# Reading a nanobody interface on GrpE

The starting design is a nanobody that lies against a helical face of GrpE, a nucleotide exchange factor from a gammaproteobacterium. Its CDR loops and part of its framework all touch the target.

Target sequence: MSKRTEYEDSVRQKFAELEQEIDKLKEQLKSAEAELLPEHRAKFEGLHQIQMKAKQKLSDLLEASDEAFEGLQEGIEHYYKAVGNEMMSYQVKRDD

Starting nanobody: QVQLVESGGGLVQAGGSLRLSCAASGSDFRINNMGWYRQAPGKQRDFLAVISDDGDTKYADSVKGRFTISRDNAKNTAYLQMNSLKVEDTAVYYCAANLEGDIFRPYWGQGTQVTVSS

Predicted complex (target, then binder):
Amino acid sequence: MSKRTEYEDSVRQKFAELEQEIDKLKEQLKSAEAELLPEHRAKFEGLHQIQMKAKQKLSDLLEASDEAFEGLQEGIEHYYKAVGNEMMSYQVKRDD
Amino acid sequence: QVQLVESGGGLVQAGGSLRLSCAASGSDFRINNMGWYRQAPGKQRDFLAVISDDGDTKYADSVKGRFTISRDNAKNTAYLQMNSLKVEDTAVYYCAANLEGDIFRPYWGQGTQVTVSS
């Protein structure tokens, strides 16, 4: 397995885990739907944009020429770290 | 394995200030982000602030301008400077941290009580 293929697989796995976590957070926001607050709608949209941007970055990486790959790799590492920071703002410790 | 311990909570008059600390301990770990949250009785836990290992910060709108998060990476400690405190800031304050490579499952501290009297 090439180094590029190993990296692509690692990004697929990281972004799949991210999508699962975002789906959990979205479900928490839906359970509060009876009192739809603008702040809950904004959180839902922000989470959705993270998912869409992650999918686009993965697609760009998989389709990249070898010449473009290293630059996209740097962008993905920067993005993933920034997402970790932002995901902290969505954390809600559940009682259960 | 990492443990987080908050300190610095207590009773303060409205308009006053407090500085909270959150120390992380354990072995062979790197902390990526550290954050502060609070929970008032009968309410959901609210995000307040987060700081990355690079020093980048994000604040909830409700505390922007009054609260400042900082960290000392050598001590694995985050701080929350709380100024211009209001009665509505009364809550249990929690620290959280995620480790490098695992951005989804933060470790949580036990909490420290902050009470703001008028």

Numbering runs sequentially along each chain and follows no antibody scheme. Binder N33, F47, V50 and N98 gather around the target's helical stretch from G84 to S89, while binder D53 and D54 form salt bridges with target K81. CDR3 reaches target E17, L18 and E21, and framework side chains meet the target loop at Q91 and K93.

Every structure and outcome here is computed, with effects judged from a model's rating of the interface and nothing measured. Each candidate makes replacements in the incumbent, the best design so far, and is compared with it.

## D56Y/N98D

Binder D56 in CDR2 grazes target N85, and N98 in CDR3 rests against target M88. What do a tyrosine and an aspartate do in their places?

Prediction: The candidate scores level with the starting design, which stays. Y56 settles against target N85, but D98 only skims target G84 and M88, and binder P106 leaves target Q91. These changes may offset each other.

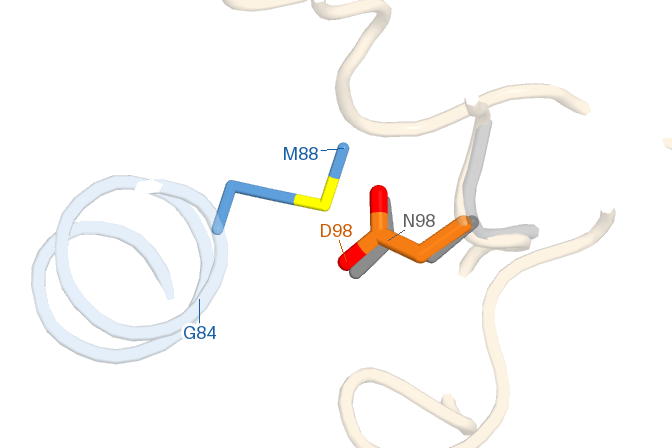
N98D beside target G84 and M88, with the old side chain gray, the new one orange and target residues blue. Throughout, dashed lines are the polar contacts of just the one model drawn; the description keeps to bonds found in a majority of the models.

## N33A

Binder N33 in CDR1 hydrogen-bonds to target N85 and the G84 backbone, and touches M88. What happens when it shrinks to alanine?

Prediction: Predicted affinity increases, and N33A is kept. A33 still touches target N85, and binder N98 takes over the bond to the G84 backbone, although binder D54 loses its salt bridge. The smaller residue may give N98 room to approach the helix.

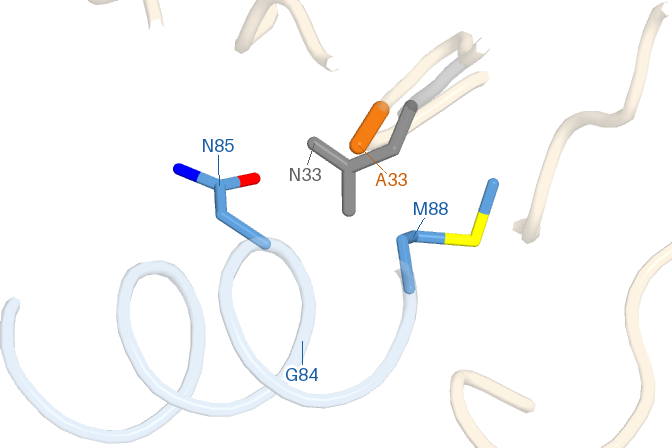
N33A with target G84, N85 and M88.

## I103V

Binder I103 in CDR3 lies against target Y80, V83 and G84. How does valine, one carbon shorter, compare?

Prediction: This is a predicted gain, and I103V carries forward. V103 retains the contact with target G84, while the backbone of binder G101 bonds to target K14 and binder F104 shifts toward target K14 and V83. A shorter side chain probably lets the loop seat differently.

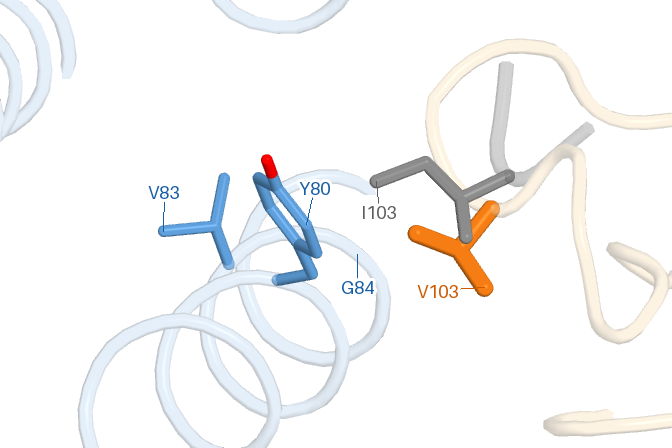
I103V with target Y80, V83 and G84.

## N32L/A33V/G101E

In CDR1, binder N32 hydrogen-bonds to target N85, and A33 now only brushes N85 and M88. The backbone of binder G101 in CDR3 bonds to target K14. What follows from leucine, valine and glutamate here?

Prediction: The candidate scores far below the incumbent, and the model cannot place it reliably on the target. Leucine cannot make the side-chain hydrogen bonds of asparagine, and valine may crowd the helix, but no single cause can be identified.

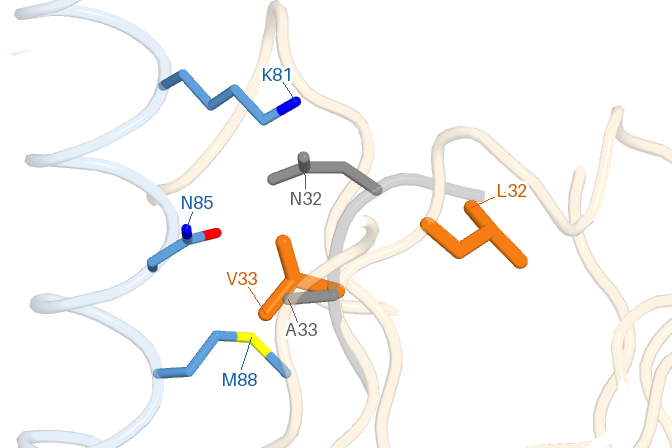
A33V and N32L overlaid on the incumbent's pose, with target K81, N85 and M88.

## K58H

Binder K58 in CDR2 hydrogen-bonds to target S89. Does a histidine there make a difference?

Prediction: The score holds steady, and lysine stays. H58 hardly reaches target S89, while binder N32 gains a bond to target K81. The S89 bond seems dispensable or easily offset.

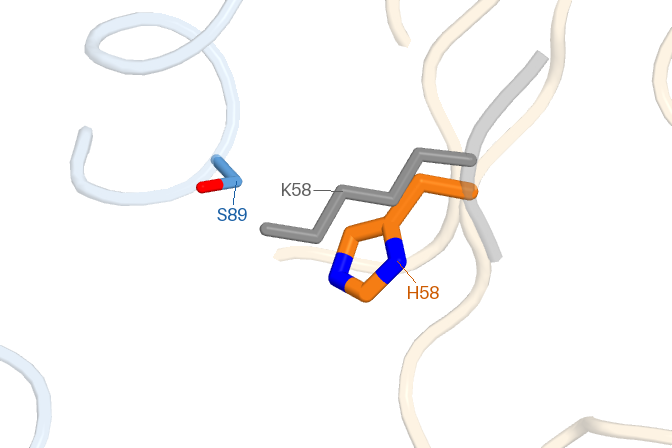
K58H with target S89.

## G101N

Binder G101 meets target K14 through a backbone hydrogen bond. What does asparagine change?

Prediction: Predicted affinity is essentially unchanged, so the incumbent stands. N101 has only a glancing contact with target K14, suggesting that the backbone bond contributes little.

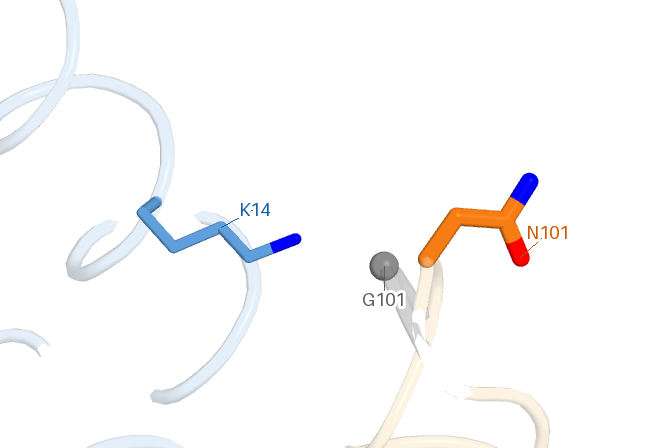
G101N with target K14.

## A96R

Binder A96, at the base of CDR3, is just within reach of target M88. What is the effect of a long, charged arginine?

Prediction: A96R is expected to reduce affinity and is dropped. R96 and binder F47 both press against target M88, but CDR3 loses contacts with target K14 and Q91. The added bulk probably displaces the loop.

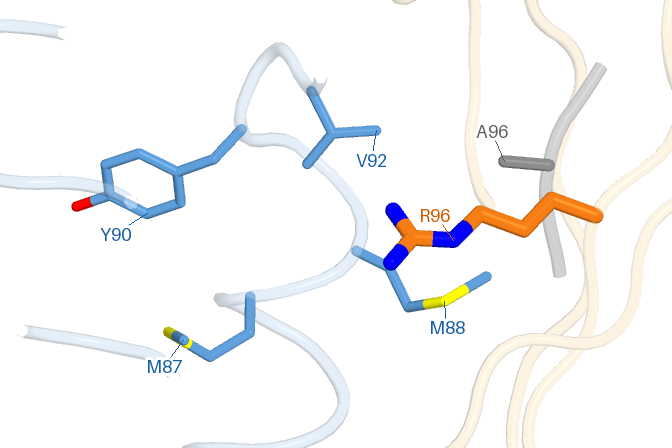
A96R with target M87, M88, Y90 and V92.

## R30K/G101N/F104V

Binder R30 in CDR1 has no lasting target contact. In CDR3, G101 bonds to target K14, and F104 lies across target K14, L18 and V83. How do lysine, asparagine and valine fare together?

Prediction: The candidate scores above the incumbent, and all three replacements carry forward. V104 sits against target L18 and E21, N101 skims target K14 and Y80, and K30 stays clear. Binder N32 also bonds to the target K81 backbone. Since G101N alone was neutral, a better fit of the compact valine is plausible, though F104V is not isolated.

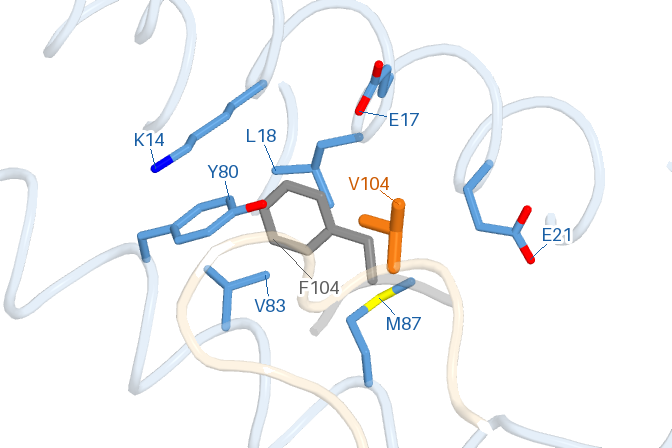
F104V with target K14, E17, L18, E21, Y80, V83 and M87.

## D53V/N98L

Binder D53 in CDR2 forms a salt bridge with target K81. Binder N98 bonds to the target G84 backbone and touches M88. What if both become hydrophobic?

Prediction: A large predicted loss rules out the pair. V53 scarcely meets target K81, and L98 touches G84 and M88 without a hydrogen bond. Binder D54 picks up a salt bridge to K81, apparently without compensating. Either replacement could be responsible.

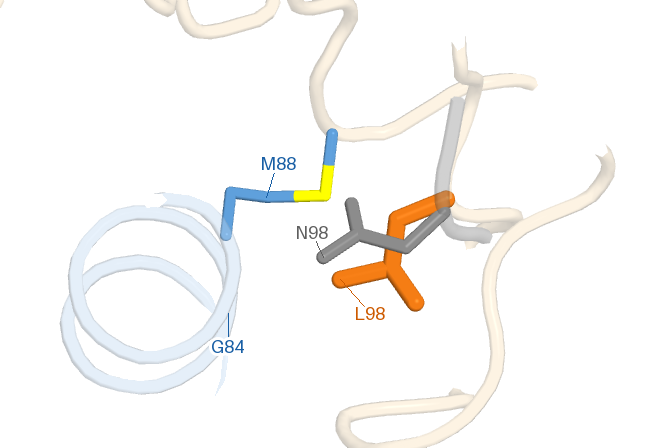
N98L with target G84 and M88.

## V50S

Binder V50 in CDR2 leans on target M88. How does a small, polar serine do?

Prediction: The two designs score about alike, and valine stays. S50 still meets target M88, binder A33 and F47 join it as N98 withdraws, and binder S52 reaches target N85. The contacts seem to redistribute without net benefit.

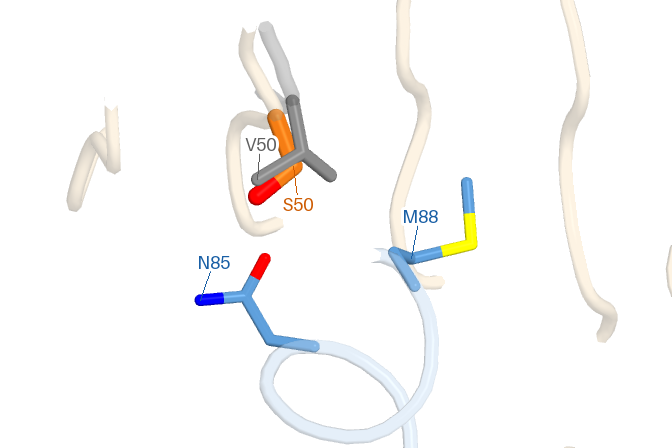
V50S with target N85 and M88.

## N32R/K58T

Binder N32 hydrogen-bonds to target N85 and the K81 backbone, while binder K58 now only grazes target S89. What do arginine and threonine bring?

Prediction: Predicted affinity decreases sharply, and neither is kept. R32 preserves the bonds but puts a positive charge beside target K81. T58 loses touch with the target, and binder R105 loses its salt bridge to target E17. Repulsion at R32 is a reasonable suspect, though it is not tested alone.

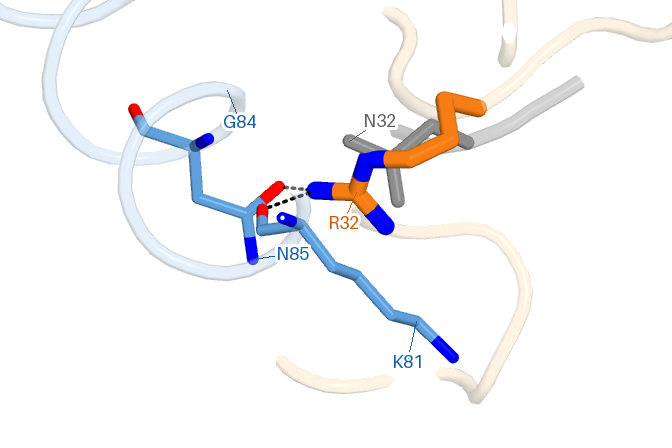
N32R with target K81, G84 and N85.

## G35Y/A97G

Binder G35 in CDR1 and A97 in CDR3 both sit at the edge of contact with target M88. What happens when the first grows to tyrosine and the second shrinks to glycine?

Prediction: The pair is expected to reduce affinity greatly and is discarded. Y35 bonds to target N85 and the G84 backbone and touches M88, while G97 makes no lasting contact. Binder V50 leaves target M88, and binder R45 leaves target K93. The ring may wedge the surfaces apart, or glycine may loosen CDR3.

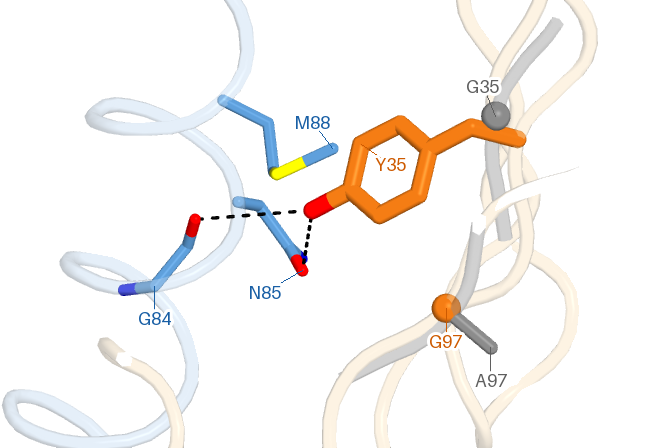
G35Y and A97G with target G84, N85 and M88.

## N98F

Binder N98 bonds to the target G84 backbone beside M88. How does phenylalanine compare?

Prediction: It scores far below asparagine, which stays. F98 spreads over target G84, M87 and M88 but cannot make the hydrogen bond, and binder R45 loses target K93. The site probably favors a compact polar residue, consistent with the earlier results for aspartate and leucine.

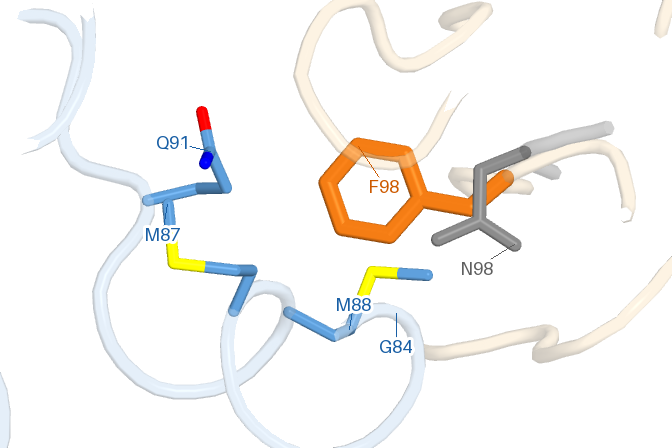
N98F with target G84, M87, M88 and Q91.

## N98Y/D102K/V104Y

In CDR3, binder N98 bonds to the target G84 backbone, D102 sits near the similarly charged target E17, and V104 touches target L18 and E21. What comes of two tyrosines and a charge reversal?

Prediction: The result is a large predicted loss, leaving the incumbent in place. Y98 trades the G84 bond for one to target Q91, Y104 bonds to target E17, and K102 finds no stable partner. Binder R105 loses its salt bridge to E17. Given N98F, a ring at position 98 could suffice to explain the loss, but the others may contribute.

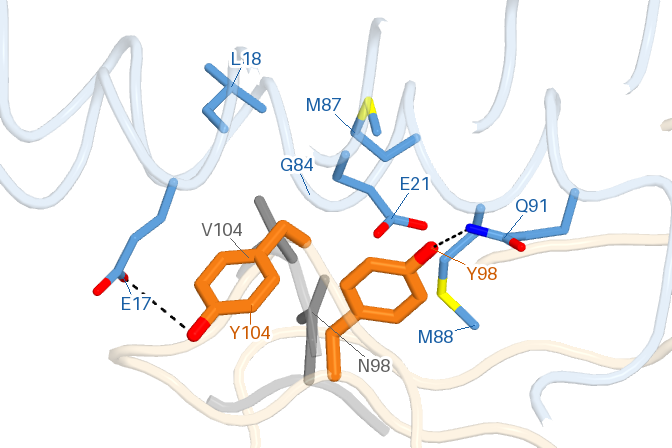
V104Y and N98Y with target E17, L18, E21, G84, M87, M88 and Q91.

## D102N

Binder D102 places a negative charge near target E17. Does neutral asparagine matter?

Prediction: There is no appreciable change in score, so aspartate remains. N102 lightly brushes target E17 and Y80. Any repulsion was probably weak.

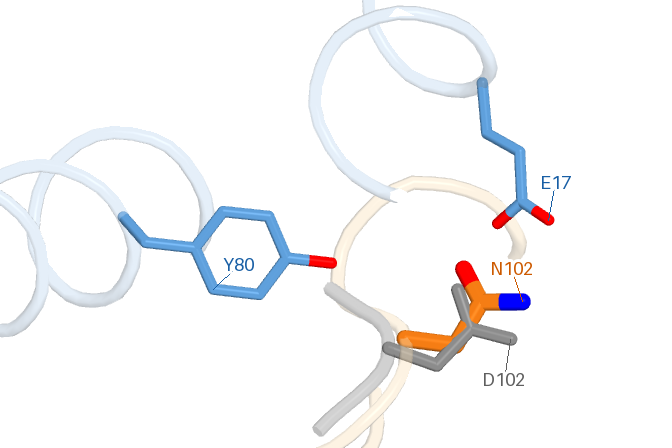
D102N with target E17 and Y80.

## V50S/P106L

Binder V50 touches target M88, and P106 in CDR3 touches target Q91. How do serine and leucine work in combination?

Prediction: Together they are expected to enhance affinity, and both carry forward. L106 spans target M88 and Q91. S50 and the binder D56 backbone bond to target N85, and binder R45 moves away from the similarly charged target K93. V50S alone was neutral, so the gain seems to need P106L, by itself or with serine.

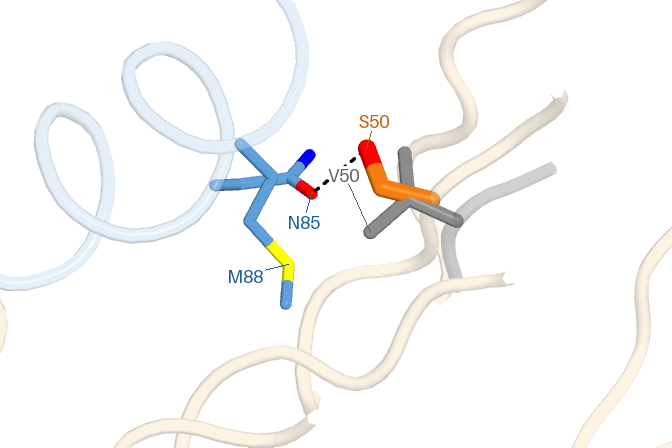
V50S with target N85 and M88.

## V103K

Binder V103 rests against target Y80 and G84, with its backbone bonded to Y80. What does lysine do here?

Prediction: Predicted affinity decreases steeply, and valine is retained. K103 lies against target Y80 and K81, the backbone bond disappears, and binder E100 loses its salt bridge to K81. A long, positive side chain probably disrupts this tight spot, where even isoleucine scored below valine.

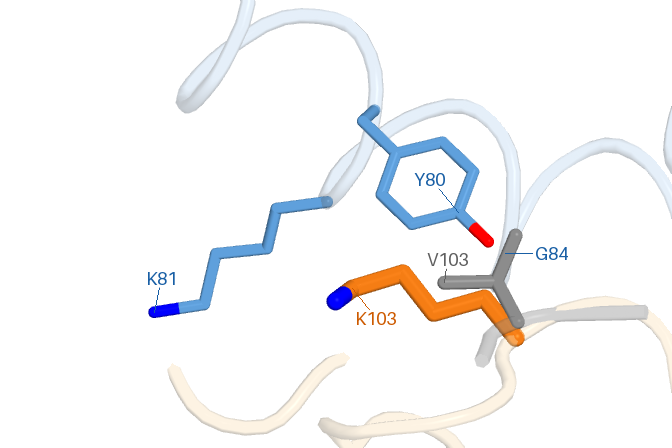
V103K with target Y80, K81 and G84.

## L106D

Binder L106 covers target M88 and Q91. What changes with aspartate?

Prediction: The candidate roughly matches the incumbent, which stays. D106 exchanges that packing for a hydrogen bond to target Q91. Either chemistry seems acceptable, so the earlier gain may owe more to removing proline than to leucine itself.

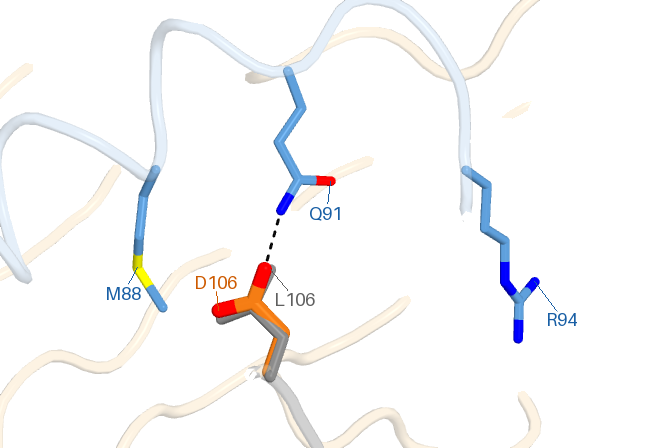
L106D with target M88, Q91 and R94.

## The resulting design

The best design overall carries R30K/N33A/V50S/G101N/I103V/F104V/P106L. It scores far above the starting design, and its interface is modelled with confidence.

Final nanobody: QVQLVESGGGLVQAGGSLRLSCAASGSDFKINAMGWYRQAPGKQRDFLASISDDGDTKYADSVKGRFTISRDNAKNTAYLQMNSLKVEDTAVYYCAANLENDVVRLYWGQGTQVTVSS

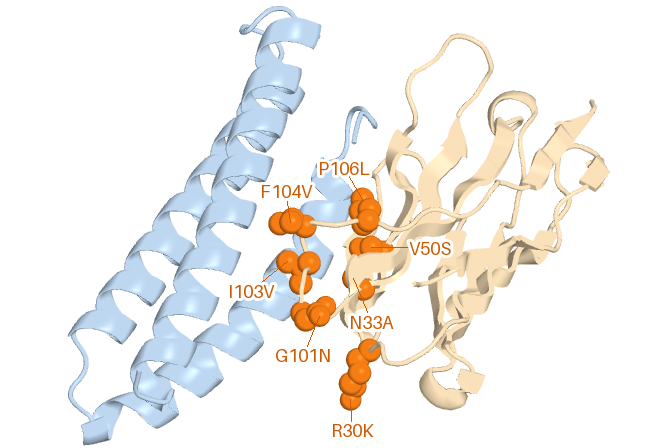
The final complex, with the target pale blue, the binder pale orange and side chains that differ from the start as orange spheres.

## What this target wants from a binder

The predictions favor a close fit along the target helix from Y80 to S89. Target M88 is surrounded by binder A33, Y37, F47, S50 and L106. Small polar groups supply hydrogen bonds: binder N98 to the target G84 backbone, N32 to the K81 backbone, and S50 and the D56 backbone to N85. Acidic binder D53 and E100 pair with target K81.

Compact side chains are favored at binder positions 33 and 103, with alanine and valine respectively, and valine at 104 is part of a favorable combination facing target L18 and E21. Binder positions 58, 101, 102 and 106 tolerate the single replacements tried in them.

The predictions argue against large side chains at binder 96 and 98 and, less certainly, 35, and against positive charge beside target K81. On this surface, added contacts often accompany a predicted loss when the new residue disturbs its neighbors.